Q: The target is an NADH:ubiquinone oxidoreductase intermediate-associated protein 30 domain-containing protein from Rhodobacterales.

Target sequence: MRFLNLLRLALVAALFCPTLSFAEGTMIEFPVSEPARWDYFSDQVMGGVSEGRVAFEMVDNQPVLRLTGRVSTANRGGFIQARTELDAPLSDTAQGIVLTVRGNAQPYYLHLRTKWTVLSWQLYQAKFETSETWREVRVPFEAFEPYGRLLRQSFKISDVRSIAIVAFGRDHDADLSVRAIGVY

Starting minibinder sequence: RRRVHIVVPPGDEEAVLRFGTELYDYLRANLPPDVKINVWPGETEDAVHSPEEGLRQAREQLRRQ

A: Every structure and every effect on binding here is a computed prediction, not a measurement.

Q: Tell me plainly whether Y24F is predicted to help or harm binding.

A: Neither, really. Tyr24, in the binder's first helix, rests against the target's Val118, and phenylalanine does the same. The hydroxyl appears dispensable. The starting design remains the template on which changes are made.

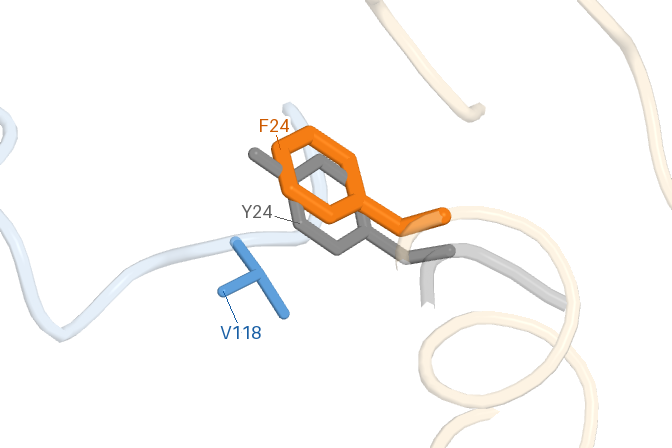
Y24F beside the target's Val118, with the old side chain in gray, the new one in orange and the target in blue. Only one of the repeated predictions is pictured each time, with dashes for its possible hydrogen bonds; the text goes by what most predictions agree on, which may be fewer bonds.

Q: Should I expect L17D to leave binding intact, or alter it?

A: Expect it to alter binding greatly, for the better. Leu17, in the first helix, lies against the target's Leu119 and Leu150. Aspartate gives up those hydrophobic contacts for a hydrogen bond to the target's Trp121 and a salt bridge with its Arg149. The binder's Val8 and Val39 also settle against Trp121, and its Pro41 against the target's Met46. A short, charged side chain seems to exploit polar partners that leucine cannot use. This design becomes the template.

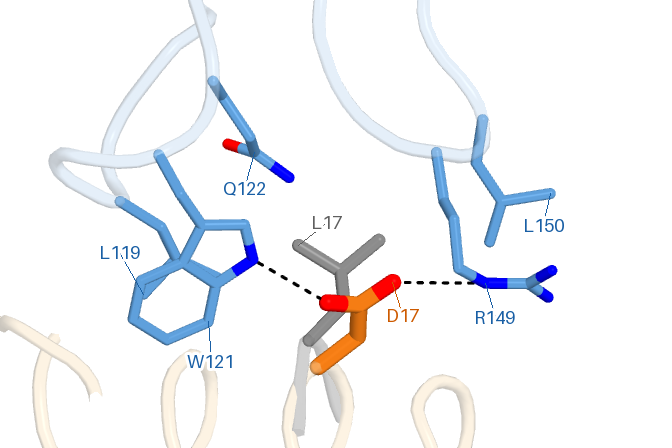
L17D with the target's Leu119, Trp121, Arg149 and Leu150.

Q: I'm worried W40L might wreck binding. Should I be?

A: Binding is predicted to worsen, so some concern is fair. Trp40, on the binder's second strand, spreads across the target's Phe41, Val45, Met46, Phe79 and Ser120. Leucine reaches only Val45 and Ser120, and the binder's Asp17 loses its salt bridge as well. Leucine is probably too small to cover this largely hydrophobic patch. Trp40 stays.

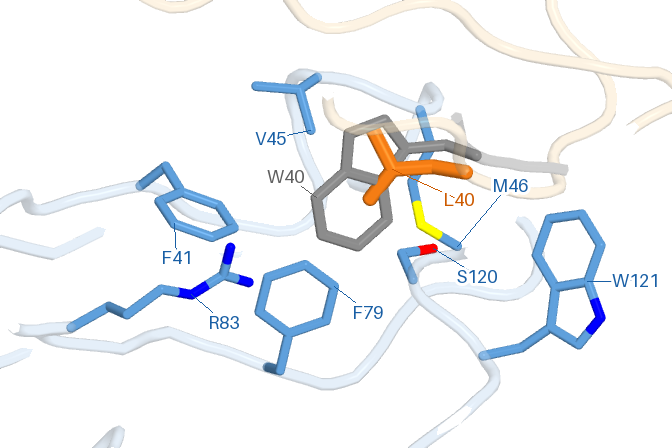
W40L with the target's Phe41, Val45, Met46, Phe79 and Ser120.

Q: Is the E43K design better, worse or the same as the template for predicted binding?

A: Better. In the template, the binder's loop residue Glu43 only grazes the target's Met46 and Arg76. Lysine puts a positive charge near Arg76, which would ordinarily be unfavorable, so the local contacts don't explain the gain. Farther off, the binder's Arg3 gains contact with the target's Phe41 and a salt bridge with its Glu85, while the binder's Asn38 loses a hydrogen bond to the target's Arg83. The template now carries L17D and E43K.

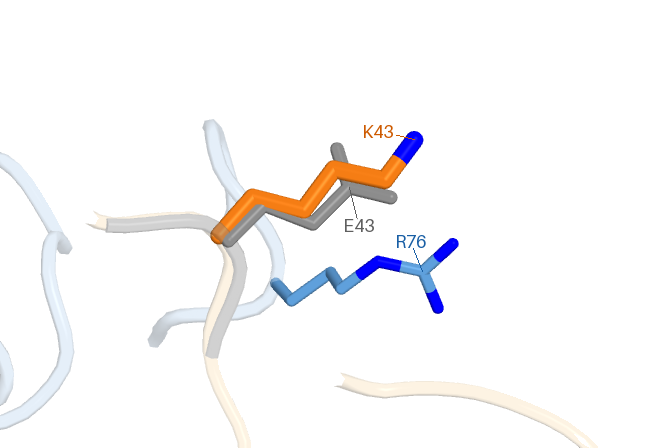
E43K beside the target's Arg76.

Q: With I37Y, does the modelled binder become less sticky toward the target?

A: Yes, it is predicted to be less sticky. Ile37, on the second strand, only brushes the target's Val118, and tyrosine finds no lasting contact. The binder's Val8 also slips off the target's Trp121. The bulky ring may disturb the binder's own packing, though the contacts alone can't establish that. Ile37 is kept.

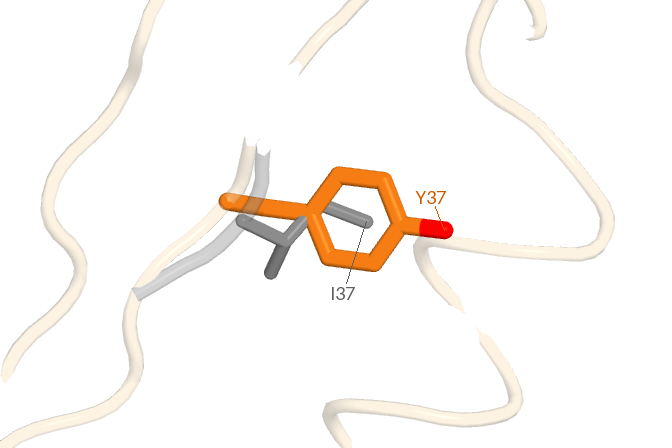
I37Y, with no target residue near enough to be drawn.

Q: Does the R1N design retain less predicted affinity than the template?

A: Yes, it retains less. Arg1, at the binder's N-terminus, forms a salt bridge with the target's Asp39 and lies along its Glu85. Asparagine holds on to neither, and the binder's Arg3 comes away from the target's Phe41. A short, neutral side chain seems unable to reach across to this acidic part of the target's sheet. The change is dropped.

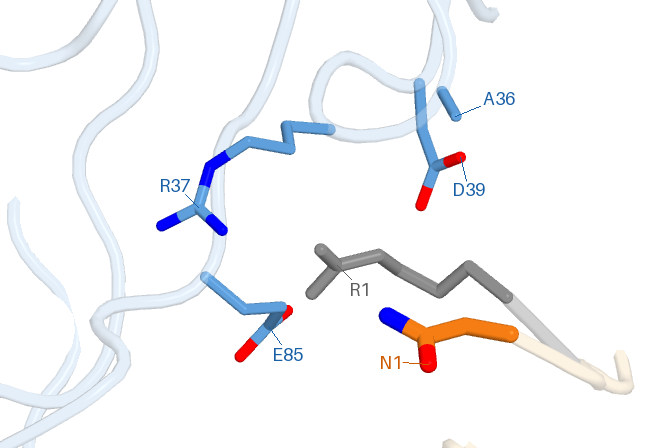
R1N with the target's Asp39 and Glu85.

Q: Does Y24L help or harm binding in the prediction?

A: It harms it badly. Leucine still touches the target's Val118 from the first helix, as tyrosine does, but the binder's Pro10 and Pro41 lose contact with the target's Arg76 and Met46, respectively. Since phenylalanine is tolerated here, the aromatic ring is probably what matters, perhaps by supporting the binder's shape or its seating on the target. Tyr24 stays.

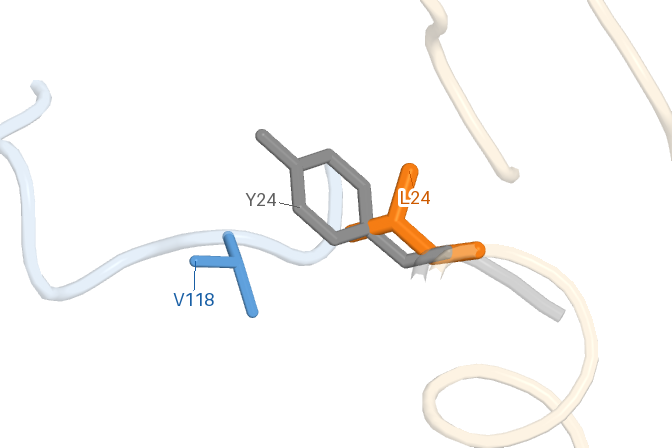
Y24L beside the target's Val118.

Q: Should I expect R1M to alter binding, or leave it intact?

A: Expect it to stay about intact. Methionine at the binder's N-terminus cannot form arginine's salt bridge with the target's Asp39, but it still lies along Glu85. Asparagine loses both contacts and fares worse, which suggests that length counts for more than charge at this position. The template keeps Arg1.

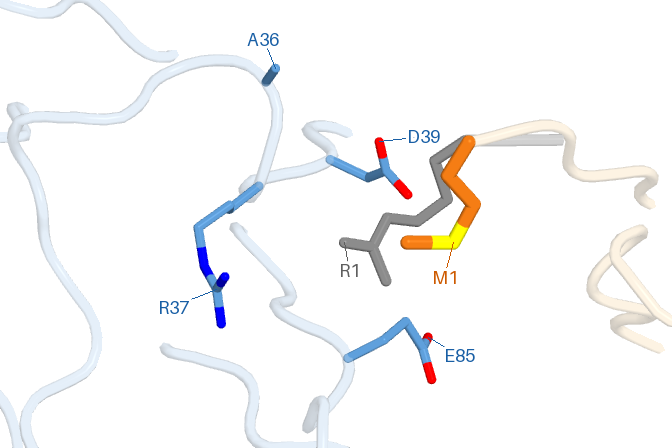
R1M with the target's Asp39 and Glu85.

Q: Should I worry that W40Q might wreck binding?

A: Yes, binding is predicted to worsen sharply. Glutamine touches the target's Val45 and hydrogen bonds to its backbone, but abandons Phe41, Met46, Phe79 and Ser120. The binder's His5 also loses its hold on the target's Phe41 and Val45. The new hydrogen bond appears to be poor compensation for tryptophan's broad nonpolar face. The template is unchanged.

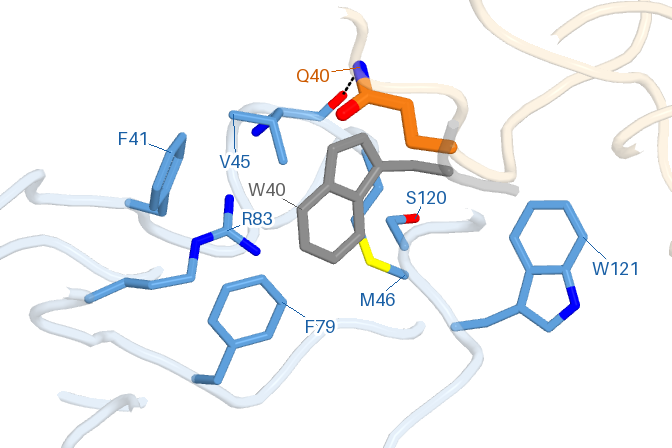
W40Q with the target's Phe41, Val45, Met46, Phe79 and Ser120.

Q: For predicted binding, is E13S better than the template, worse or the same?

A: About the same. Glu13, in the binder's first helix, lies against the target's Arg149. Serine preserves that contact and adds a hydrogen bond involving the backbone, while the binder's Val8 loses touch with the target's Trp121. The negative charge seems unnecessary here, perhaps because the binder's Asp17 already pairs with Arg149. Glu13 remains.

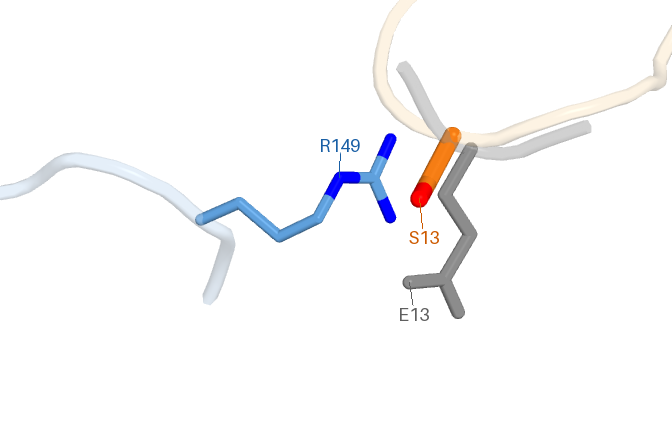
E13S beside the target's Arg149.

Q: Is the binder expected to become less sticky with W40T?

A: Yes, much less sticky in the prediction. Threonine touches the target's Met46 and hydrogen bonds to Ser120, but misses Phe41, Val45 and Phe79. Like leucine and glutamine, it fails to reach either phenylalanine. All three fare worse than tryptophan, the polar ones most of all, which points to a need for both size and hydrophobicity. Trp40 stays.

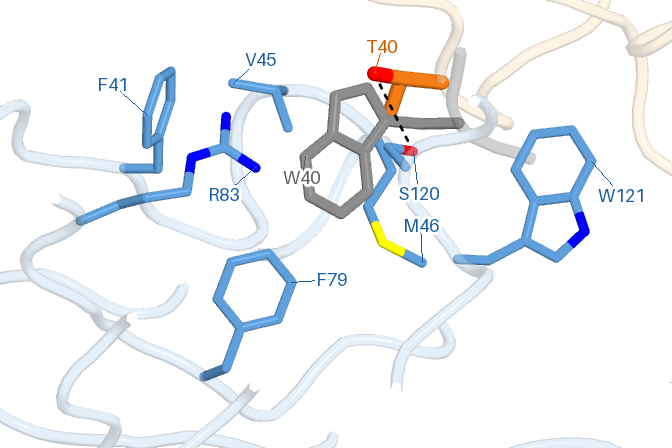
W40T with the target's Phe41, Val45, Met46, Phe79 and Ser120.

Q: Does R3I leave the binder with less predicted affinity than the template?

A: Yes, it retains less. Arg3, on the binder's first strand, forms salt bridges with the target's Asp39 and Glu85 and leans on Phe41, although it also sits near the positive Arg83. Isoleucine merely touches Asp39. The binder's Asn38 regains its hydrogen bond to Arg83, but that apparently cannot make up for losing a positive charge between two acidic residues. The change is set aside.

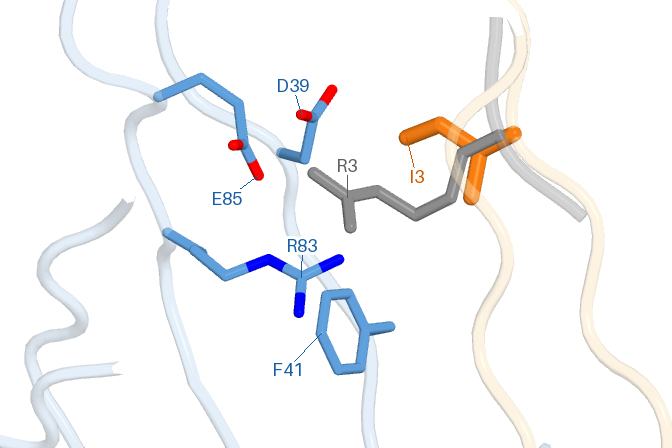
R3I with the target's Asp39, Phe41, Arg83 and Glu85.

Q: Plainly, is K36N predicted to help or harm binding?

A: To harm it. Lys36, on the second strand, lies along the target's Glu85. Asparagine hydrogen bonds to both Glu85 and Arg83, but the binder's Arg3 loses its salt bridge with Glu85, and its Pro10 and Pro41 lose target contacts too. A long, positive side chain may suit this spot better, even though the shorter one makes new hydrogen bonds. Lys36 is kept.

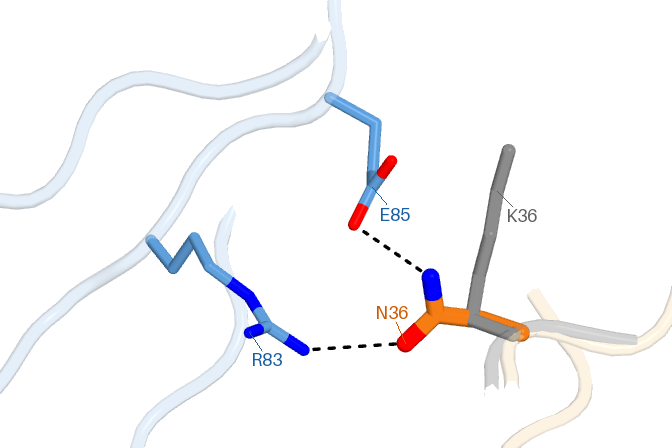
K36N with the target's Arg83 and Glu85.

Q: Should I expect binding to come through V39N intact, or to shift?

A: Expect a large shift for the worse. Val39, on the binder's second strand, pairs backbone to backbone with the target's Ser120, while its side chain nestles against Leu119 and Trp121. Asparagine still hydrogen bonds with Ser120 but loses both hydrophobic contacts, and the binder's Arg3 and His5 leave the target's Phe41. Valine probably serves twice, favoring strand geometry and supplying a nonpolar surface. It stays in the template.

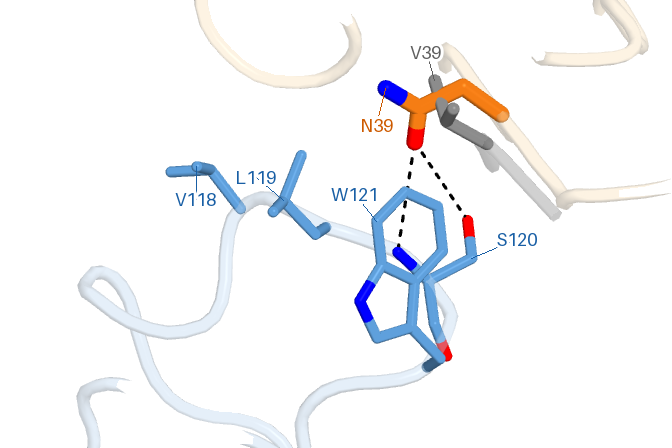
V39N with the target's Leu119, Ser120 and Trp121.

Q: I'm worried about what P41Q might do to binding. Should I be?

A: No, it is predicted to enhance it. Pro41, on the second strand, touches the target's Met46 and Trp121. Glutamine keeps only the Trp121 contact, and the binder's Asp17 sits less snugly against the target's Arg149, though their salt bridge survives. These contacts don't account for the gain. One possibility is that removing proline's rigid ring lets the strand relax. P41Q joins L17D and E43K in the template.

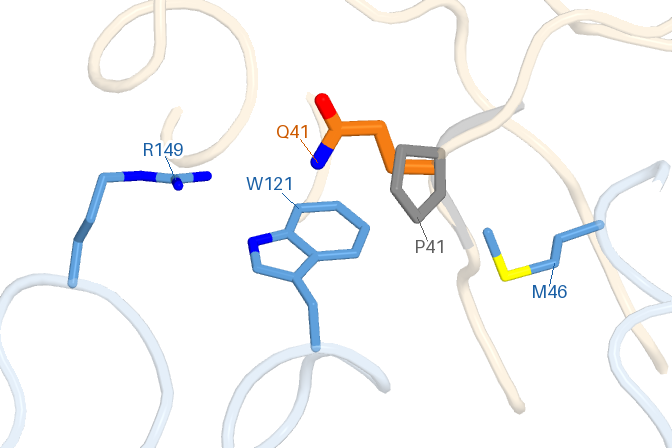
P41Q with the target's Met46, Trp121 and Arg149.

Q: How does R3K compare with the template for predicted binding: better, worse or the same?

A: About the same. Lysine keeps the first strand's salt bridge with the target's Asp39 but gives up arginine's contacts with Phe41 and Glu85. The binder's Arg1 picks up a salt bridge with Glu85 instead. Set beside the loss with isoleucine, this suggests that positive charge is the main requirement. The template keeps Arg3.

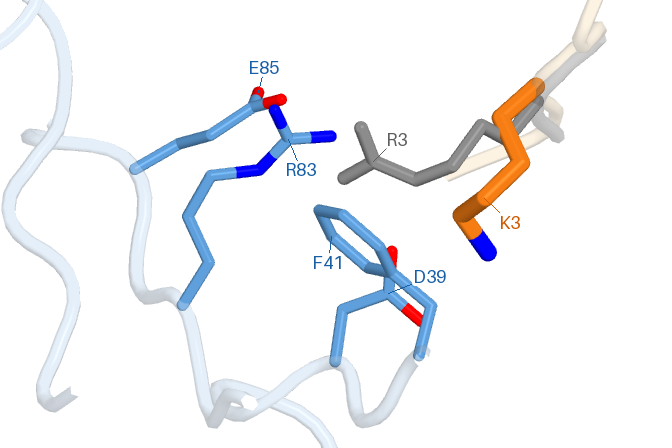
R3K with the target's Asp39, Phe41, Arg83 and Glu85.

Q: Does P10L make the modelled binder less sticky?

A: No, it is predicted to be about equally sticky. Pro10, in a binder loop, only skims the target's Arg76, and leucine makes fuller contact with it. Extra nonpolar surface against this charged loop residue seems to bring little. Pro10 remains.

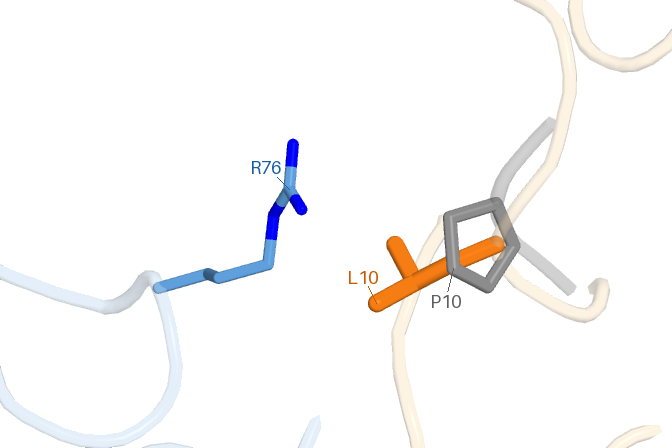
P10L beside the target's Arg76.

Q: Is the H5W design predicted to retain less affinity than the template?

A: Yes, far less. His5, on the first strand, sits against the target's Phe41 and Val45, and tryptophan touches the same pair. Elsewhere the binder's Arg1 leaves the target's Glu85, while its Trp40 gains a hydrogen bond to the target's Ser120. The contacts don't explain so large a drop, though a second bulky ring may crowd the patch that Trp40 already occupies. His5 stays.

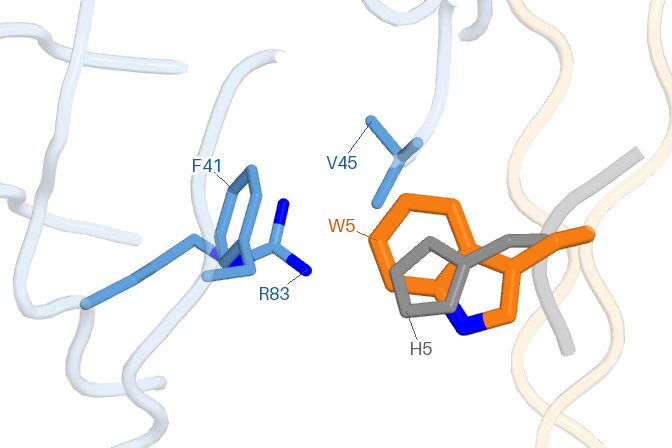
H5W with the target's Phe41, Val45 and Arg83.

Q: Which design comes out best overall?

A: The one carrying L17D, P41Q and E43K. It is predicted to bind far better than the starting design, and its interface is modelled with confidence.

Its sequence: RRRVHIVVPPGDEEAVDRFGTELYDYLRANLPPDVKINVWQGKTEDAVHSPEEGLRQAREQLRRQ

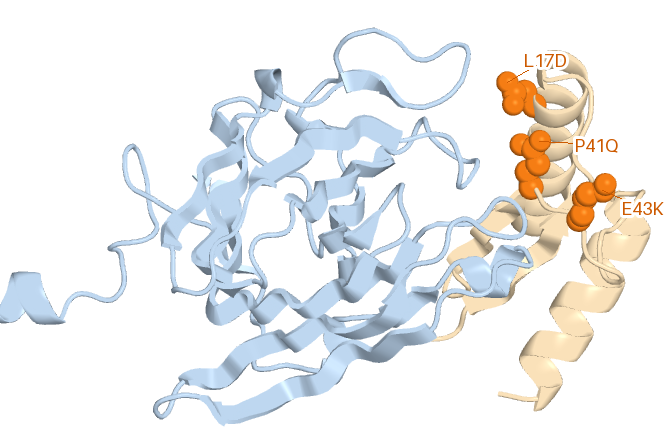
The whole final complex, with the target in pale blue, the binder in pale orange and the side chains that differ from the start as orange spheres.

Q: What does this target want from a binder?

A: The predictions favor a strand that pairs with the backbone of the target's Ser120 and presents hydrophobic side chains. The binder's Val39 meets the target's Leu119 and Trp121, and its Trp40 covers the target's Val45, Met46 and Phe79. From the binder's helix, they favor aspartate at position 17, facing the target's Trp121 and Arg149, and an aromatic ring at position 24, against the target's Val118.

Near the target's Asp39 and Glu85, they favor a positive charge at binder position 3, a long side chain at position 1 and lysine over asparagine at position 36. Gln41 and Lys43 in the binder are also preferred, for reasons the contacts leave unclear, while positions 10 and 13 tolerate the changes tried.

The predictions argue against a smaller or polar residue at binder position 40, a polar one at 39, leucine at 24 and bulky rings at 5 or 37. New hydrogen bonds generally fail to repay the loss of a good hydrophobic fit on the pairing strand.